The target is a MarR family transcriptional regulator.

Target sequence: MHSIHLLDDDCFALRQASRHISKLYEYHLSTVDITPTQFSILGMLAVSAGLTMAELAKAMVMDRTTLVRALKPLQRRGLVATSAEGKRQRRLQIVLTVRGSKKLDDAAVHWAAAQASFEREFGAQQAAHLRSELFRMTHDTSDR

Starting minibinder sequence: MAKRLDPEGAREFRRFFATHFLMTLGNILADAPDDSPAETRRRLRQLARQHAKFMRRVDRLAQ

All structures and binding effects here are computed predictions, not laboratory measurements.

## Variant 1

With asparagine in place of Phe17 and isoleucine in place of Leu25, would the binder lose grip on the target?

Result: No, its predicted grip stays about the same. Binder position 17 loses target Val47 and only grazes Met44, while position 25 eases away from target Leu134. The contacts do not explain why this is tolerated. The starting design remains the current lead.

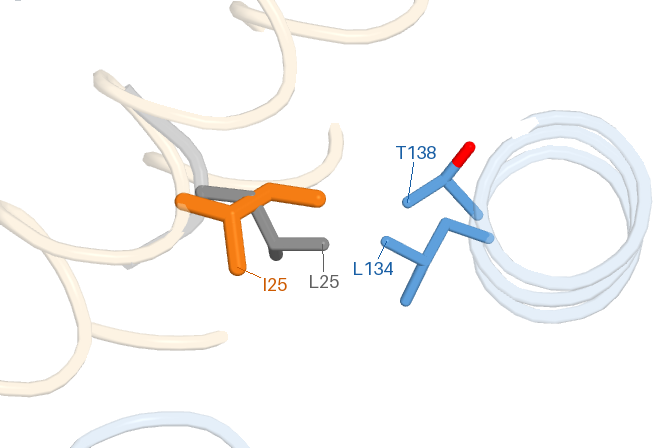
Isoleucine (orange) in place of Leu25 (gray), with target Leu134 and Thr138 (blue). The close-ups each come from a single predicted structure, whose polar contacts are dashed; the discussion ignores those that don't recur across predictions.

## Variant 2

What do glutamate in place of Phe16 and proline in place of Leu47 do to the strength of the complex?

Result: They are predicted to weaken it greatly. Binder Phe16 originally lies against target Phe39, Ser40 and Gly43, and binder Leu47 against target Val61. The variant cannot be placed reliably, so a buried charge and a proline-disrupted second helix are only possible causes.

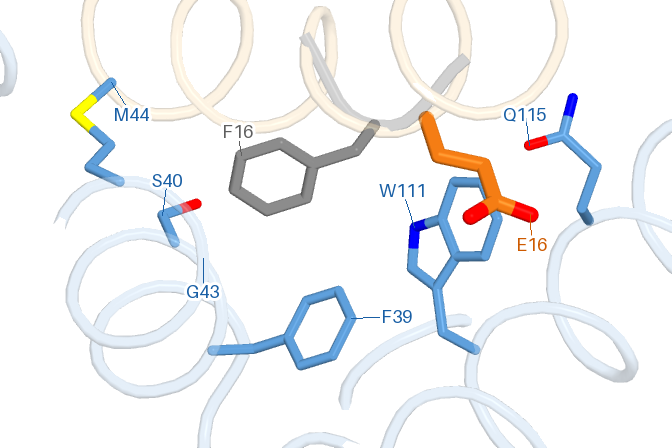
Glutamate in place of Phe16, overlaid on the earlier pose, with target Phe39, Ser40 and Gly43.

## Variant 3

Can you tell whether histidine in place of Glu12 improves or worsens binding?

Result: It improves predicted binding. Glutamate only brushes target Trp111, whereas histidine rests against it, probably because a ring suits that aromatic surface better than a carboxylate does. This variant becomes the current lead.

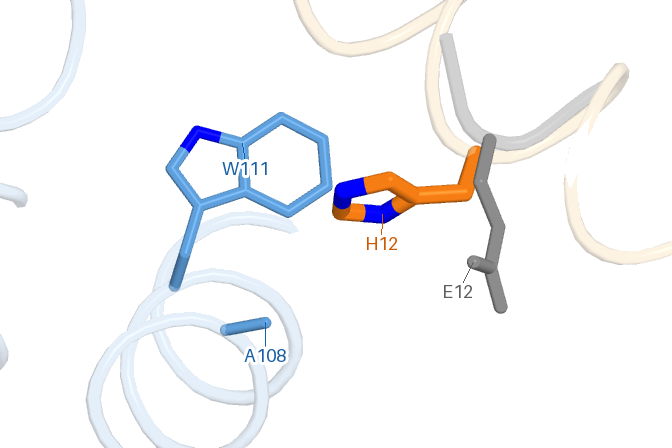
Histidine in place of Glu12, with target Ala108 and Trp111.

## Variant 4

Do isoleucine in place of Thr19 and glutamate in place of Leu29 make the binder stickier?

Result: No, it is modelled as about equally sticky. Binder position 19 trades a hydrogen bond to target Gln115 for contact with Trp111. Position 29 leaves target Leu14 for Cys11 and a backbone hydrogen bond with target Arg15. These exchanges may cancel out, and neither edit is kept.

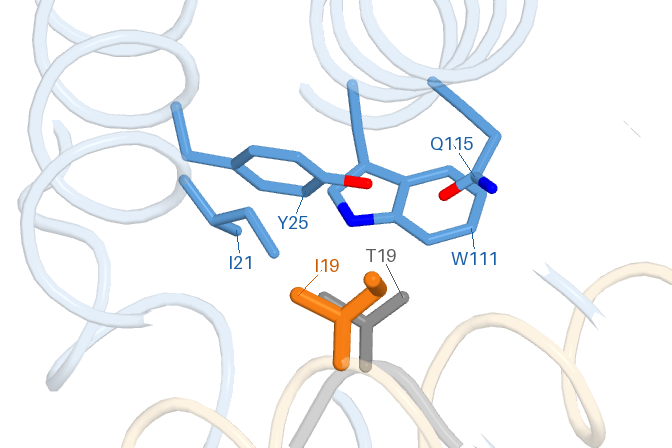
Isoleucine in place of Thr19, with target Tyr25, Trp111 and Gln115.

## Variant 5

If the binder carried arginine in place of Ala52 and tryptophan in place of Phe54, would binding get stronger?

Result: Yes, it is expected to get stronger. The larger ring keeps target Val47 and Ala59 and exchanges Met44 for Leu51. Binder position 52 makes no consistent contact before or after, so tryptophan seems the likelier contributor, though neither edit is tested alone. Both join the current lead.

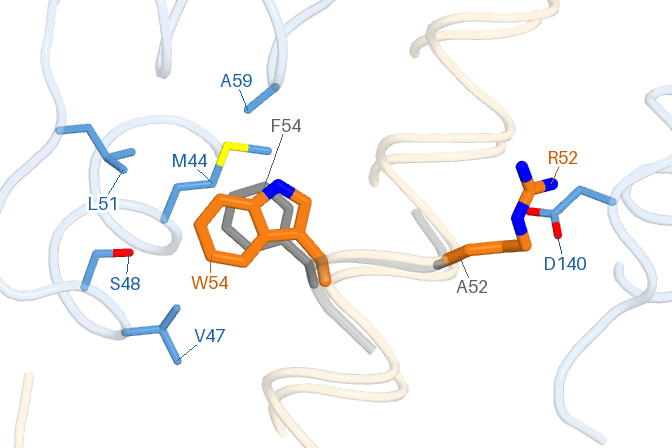
Tryptophan in place of Phe54 and arginine in place of Ala52, with target Val47, Leu51, Ala59 and Asp140.

## Variant 6

With isoleucine in place of both His12 and Thr24, would the binder lose grip?

Result: Yes, its predicted grip loosens sharply. Binder Ile12 hardly reaches target Trp111, consistent with a preference for a ring there. Binder Ile24 adds target Met60 to its Val61 contact, but neighbouring binder Met23 loses target Tyr25. Either edit could be responsible.

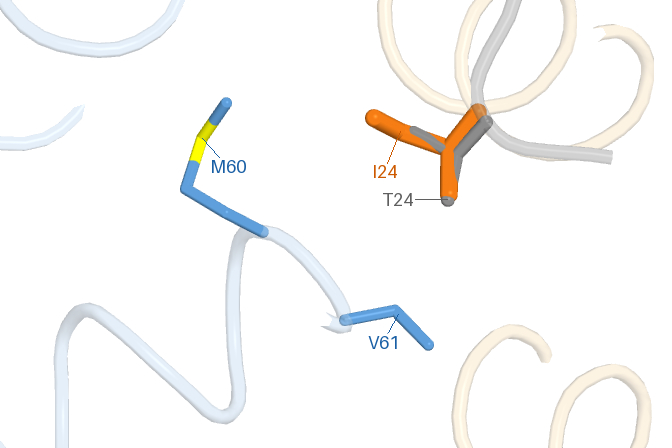
Isoleucine in place of Thr24, with target Met60 and Val61.

## Variant 7

What do alanine in place of Phe13 and phenylalanine in place of Trp54 do to the strength of the complex?

Result: They weaken it in the prediction. Alanine gives up target Gly43 and Val47, while the smaller ring at position 54 loses target Val47 and Leu51 and regains Met44. Reduced nonpolar cover over Val47 is a plausible shared cause.

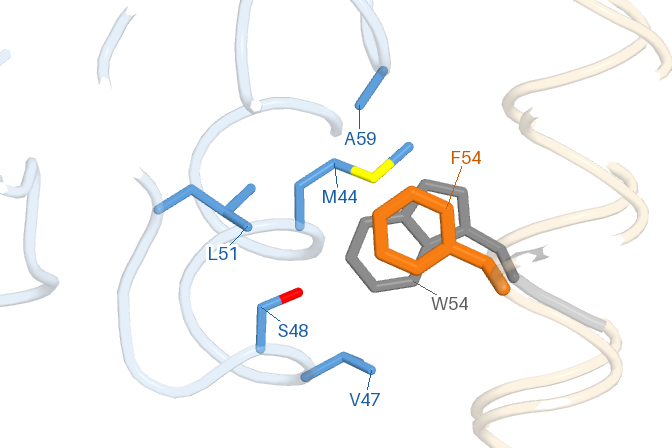
Phenylalanine in place of Trp54, with target Met44, Val47, Leu51 and Ala59.

## Variant 8

Does leucine in place of Phe17 improve or worsen binding?

Result: It worsens computed binding. Phenylalanine sits against target Met44, which leucine only skims, and binder Trp54 loses target Ala59. Lost packing may matter, but it is an incomplete explanation: asparagine here, paired with another edit, is tolerated in the starting design.

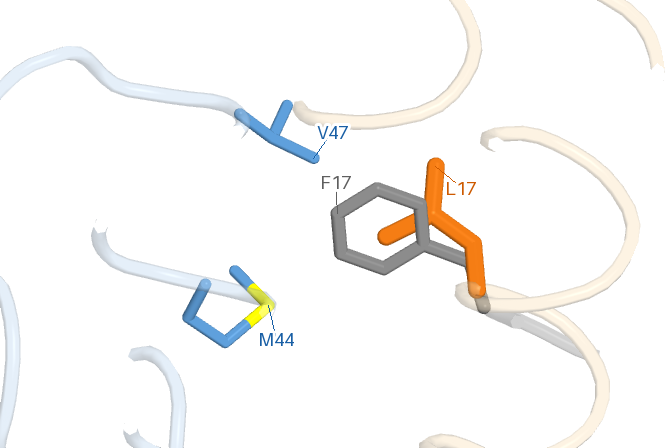
Leucine in place of Phe17, with target Met44 and Val47.

## Variant 9

Do phenylalanine in place of Leu22 and valine in place of Leu61 make the binder stickier?

Result: No, it is predicted to be far less sticky. Binder position 22 keeps target Leu134, leaves Arg131 and gains Ala17, Ser18 and Ile21. Position 61 scarcely meets target Val47 either way, and binder Gln46 loses its hydrogen bond to the target Lys58 backbone. The ring may crowd its site, though the contacts do not establish this.

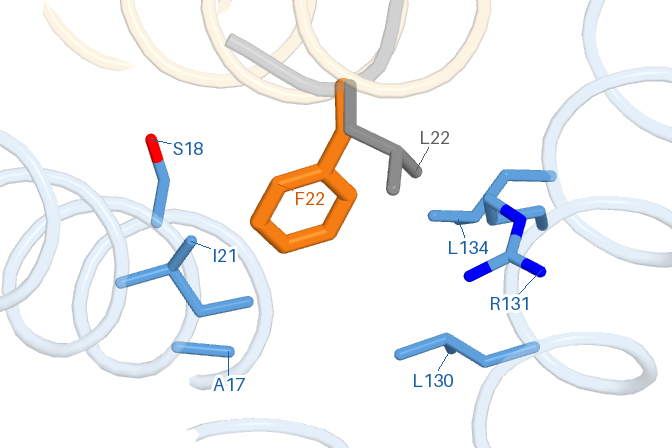
Phenylalanine in place of Leu22, with target Ala17, Ser18, Ile21 and Leu134.

## Variant 10

If the binder carried isoleucine in place of Arg15 and tryptophan in place of Gln46, would binding get stronger?

Result: No, modelled binding weakens greatly instead. Isoleucine touches target Trp111 and Gln115 but forfeits the salt bridge to Glu119. Tryptophan stays against target Lys58 without the backbone hydrogen bond, and binder Arg43 and Leu47 lose their packing against target Val61. Lost charge pairing and added bulk may both contribute.

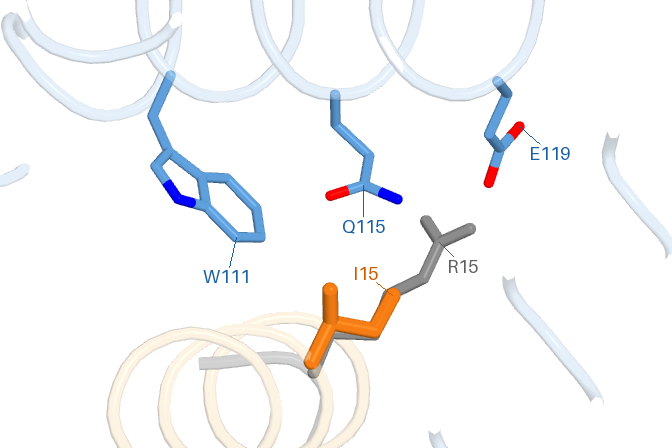
Isoleucine in place of Arg15, with target Trp111, Gln115 and Glu119.

## Variant 11

With tryptophan in place of Phe16 and glutamate in place of Gln46, would the binder lose grip?

Result: Yes, its computed grip loosens considerably. Tryptophan keeps target Phe39, Ser40 and Gly43 and swaps Met44 for Trp111. Glutamate still meets target Lys58 but cannot donate a hydrogen bond to its backbone. The larger ring may fit poorly, but the two effects cannot be separated.

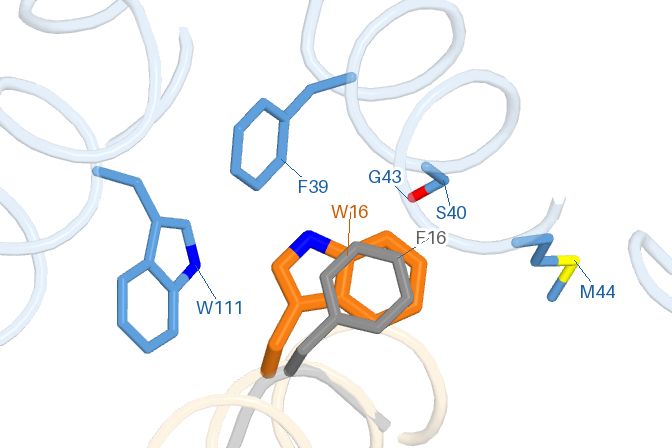
Tryptophan in place of Phe16, with target Phe39, Ser40, Gly43 and Trp111.

## Variant 12

What does methionine in place of Phe13 do to the strength of the complex?

Result: It is expected to weaken it. Methionine retains target Val47 but loses Gly43. Glycine leaves the helix backbone exposed, and a flat ring probably covers it better than flexible methionine or small alanine.

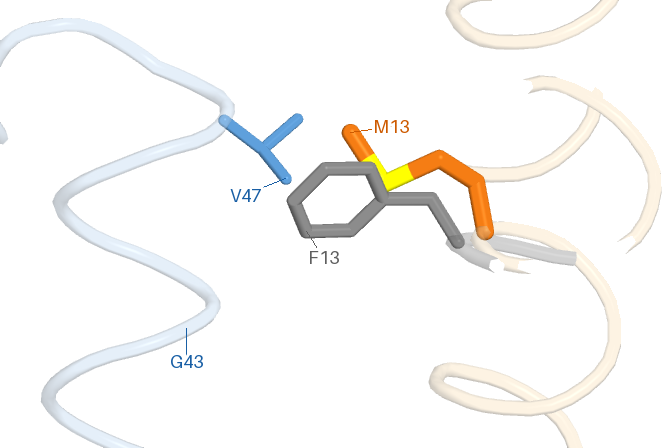
Methionine in place of Phe13, with target Gly43 and Val47.

## Variant 13

Can you tell whether leucine in place of Phe17 and isoleucine in place of Phe21 improve or worsen binding?

Result: They worsen predicted binding severely. Leucine again only grazes target Met44, while isoleucine keeps target Phe135 but loses Leu134 and Thr138. The leucine edit alone costs less, suggesting that the binder's Phe21 ring matters for spanning this target helix.

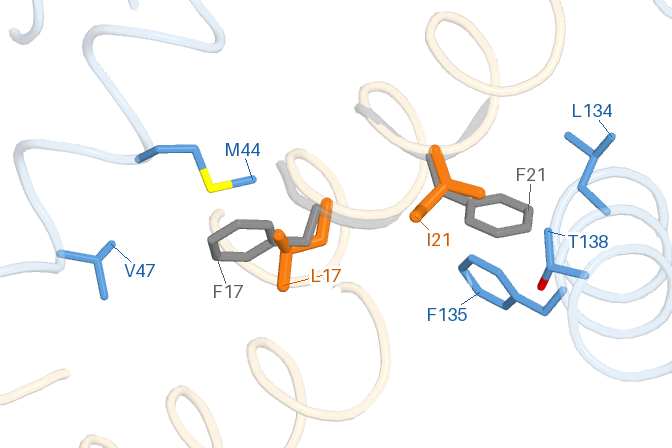
Isoleucine in place of Phe21 and leucine in place of Phe17, with target Met44, Leu134, Phe135 and Thr138.

## Variant 14

Do serine in place of Asp6 and leucine in place of Gln46 make the binder stickier?

Result: Yes, it is modelled as stickier. Binder position 6, in a loop, has no lasting target contact either way. Leucine gives up the hydrogen bond to target Lys58 but stays against it and adds Val61. Nonpolar packing may outweigh that bond, whose loss alone is thus unlikely to explain the earlier setbacks. Both edits enter the current lead, their separate contributions unknown.

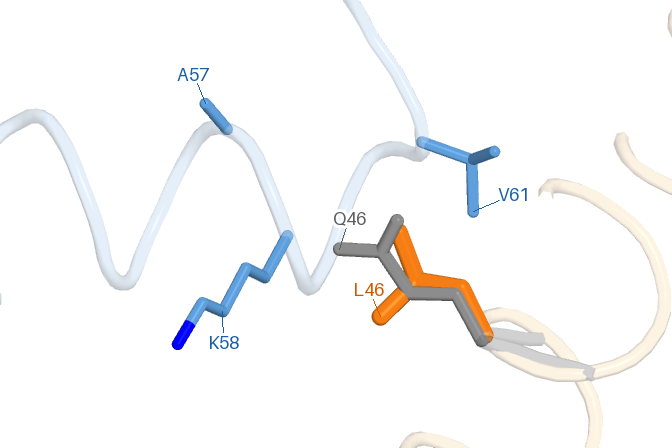
Leucine in place of Gln46, with target Ala57, Lys58 and Val61.

## Variant 15

If the binder carried aspartate in place of Leu29, would binding get stronger?

Result: No, it is predicted to weaken instead. Packing against target Leu14 and Arg15 gives way to a salt bridge with that arginine. Meanwhile, the binder's own Arg15 loses its bridge to target Glu119, and binder Phe21 loses target Phe135. Since glutamate here is tolerated in variant 4, these wider losses may matter more than the charge itself.

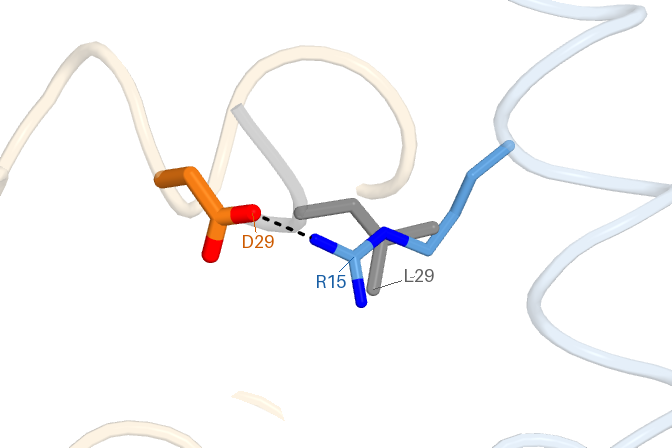
Aspartate in place of Leu29, with target Arg15 and the old binder overlaid on the new pose.

## Variant 16

With proline in place of Arg15 and isoleucine in place of Ala30, would the binder lose grip?

Result: Yes, its expected grip loosens greatly. Isoleucine gains closer contact with target Arg15, but proline removes the salt bridge to target Glu119, and binder His12 loses target Trp111. Proline may also distort the binder's first helix, though its effect is not isolated.

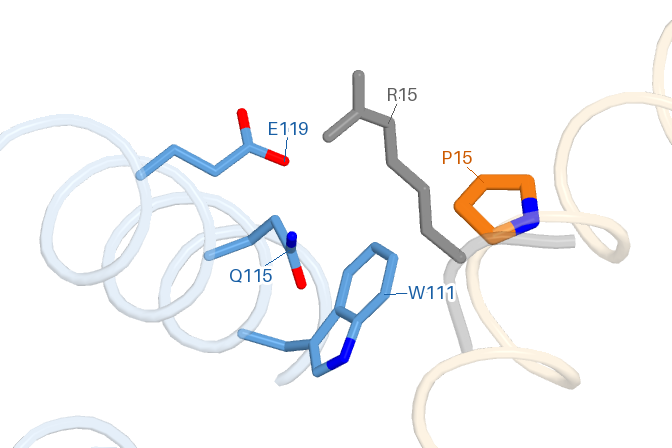
Proline in place of Arg15, with target Trp111, Gln115 and Glu119.

## What the predictions favor

The best design is variant 14, with a confidently modelled interface and far better predicted binding than the start. It carries forward Ser6, His12, Leu46, Arg52 and Trp54.

Final sequence: MAKRLSPEGARHFRRFFATHFLMTLGNILADAPDDSPAETRRRLRLLARQHRKWMRRVDRLAQ

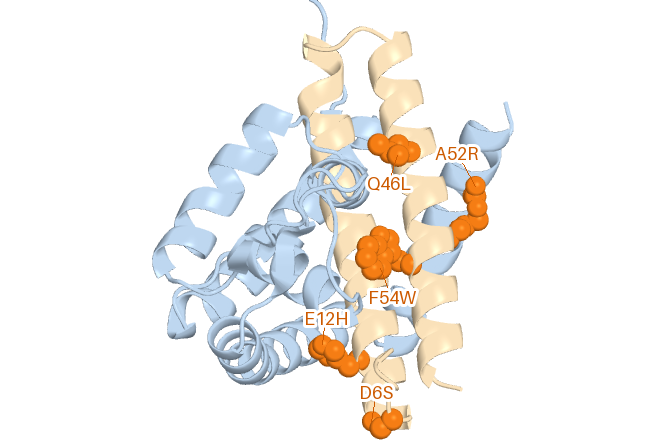
The final complex, with the target pale blue, the binder pale orange and the changed side chains as orange spheres.

On the binder's first helix, the predictions favor rings: His12 against target Trp111, phenylalanines at 13, 16 and 17 along the target helix from Phe39 to Val47, and Phe21 across target Leu134, Phe135 and Thr138. They also favor keeping binder Arg15 to pair with target Glu119, and leucines at 22 and 29. Binder His20 hydrogen-bonds to target Ser40 and the Ala59 backbone, but is never varied.

On the second helix, they favor nonpolar cover: Leu46 beside target Lys58 and Val61, and Trp54 over target Val47, Leu51 and Ala59.

They disfavor helical prolines, giving up the rings at binder positions 12, 13 and 21, charge or extra bulk at 16, a ring at 22, leucine at 17 and aspartate at 29. Many of these preferences rest on paired edits and remain tentative.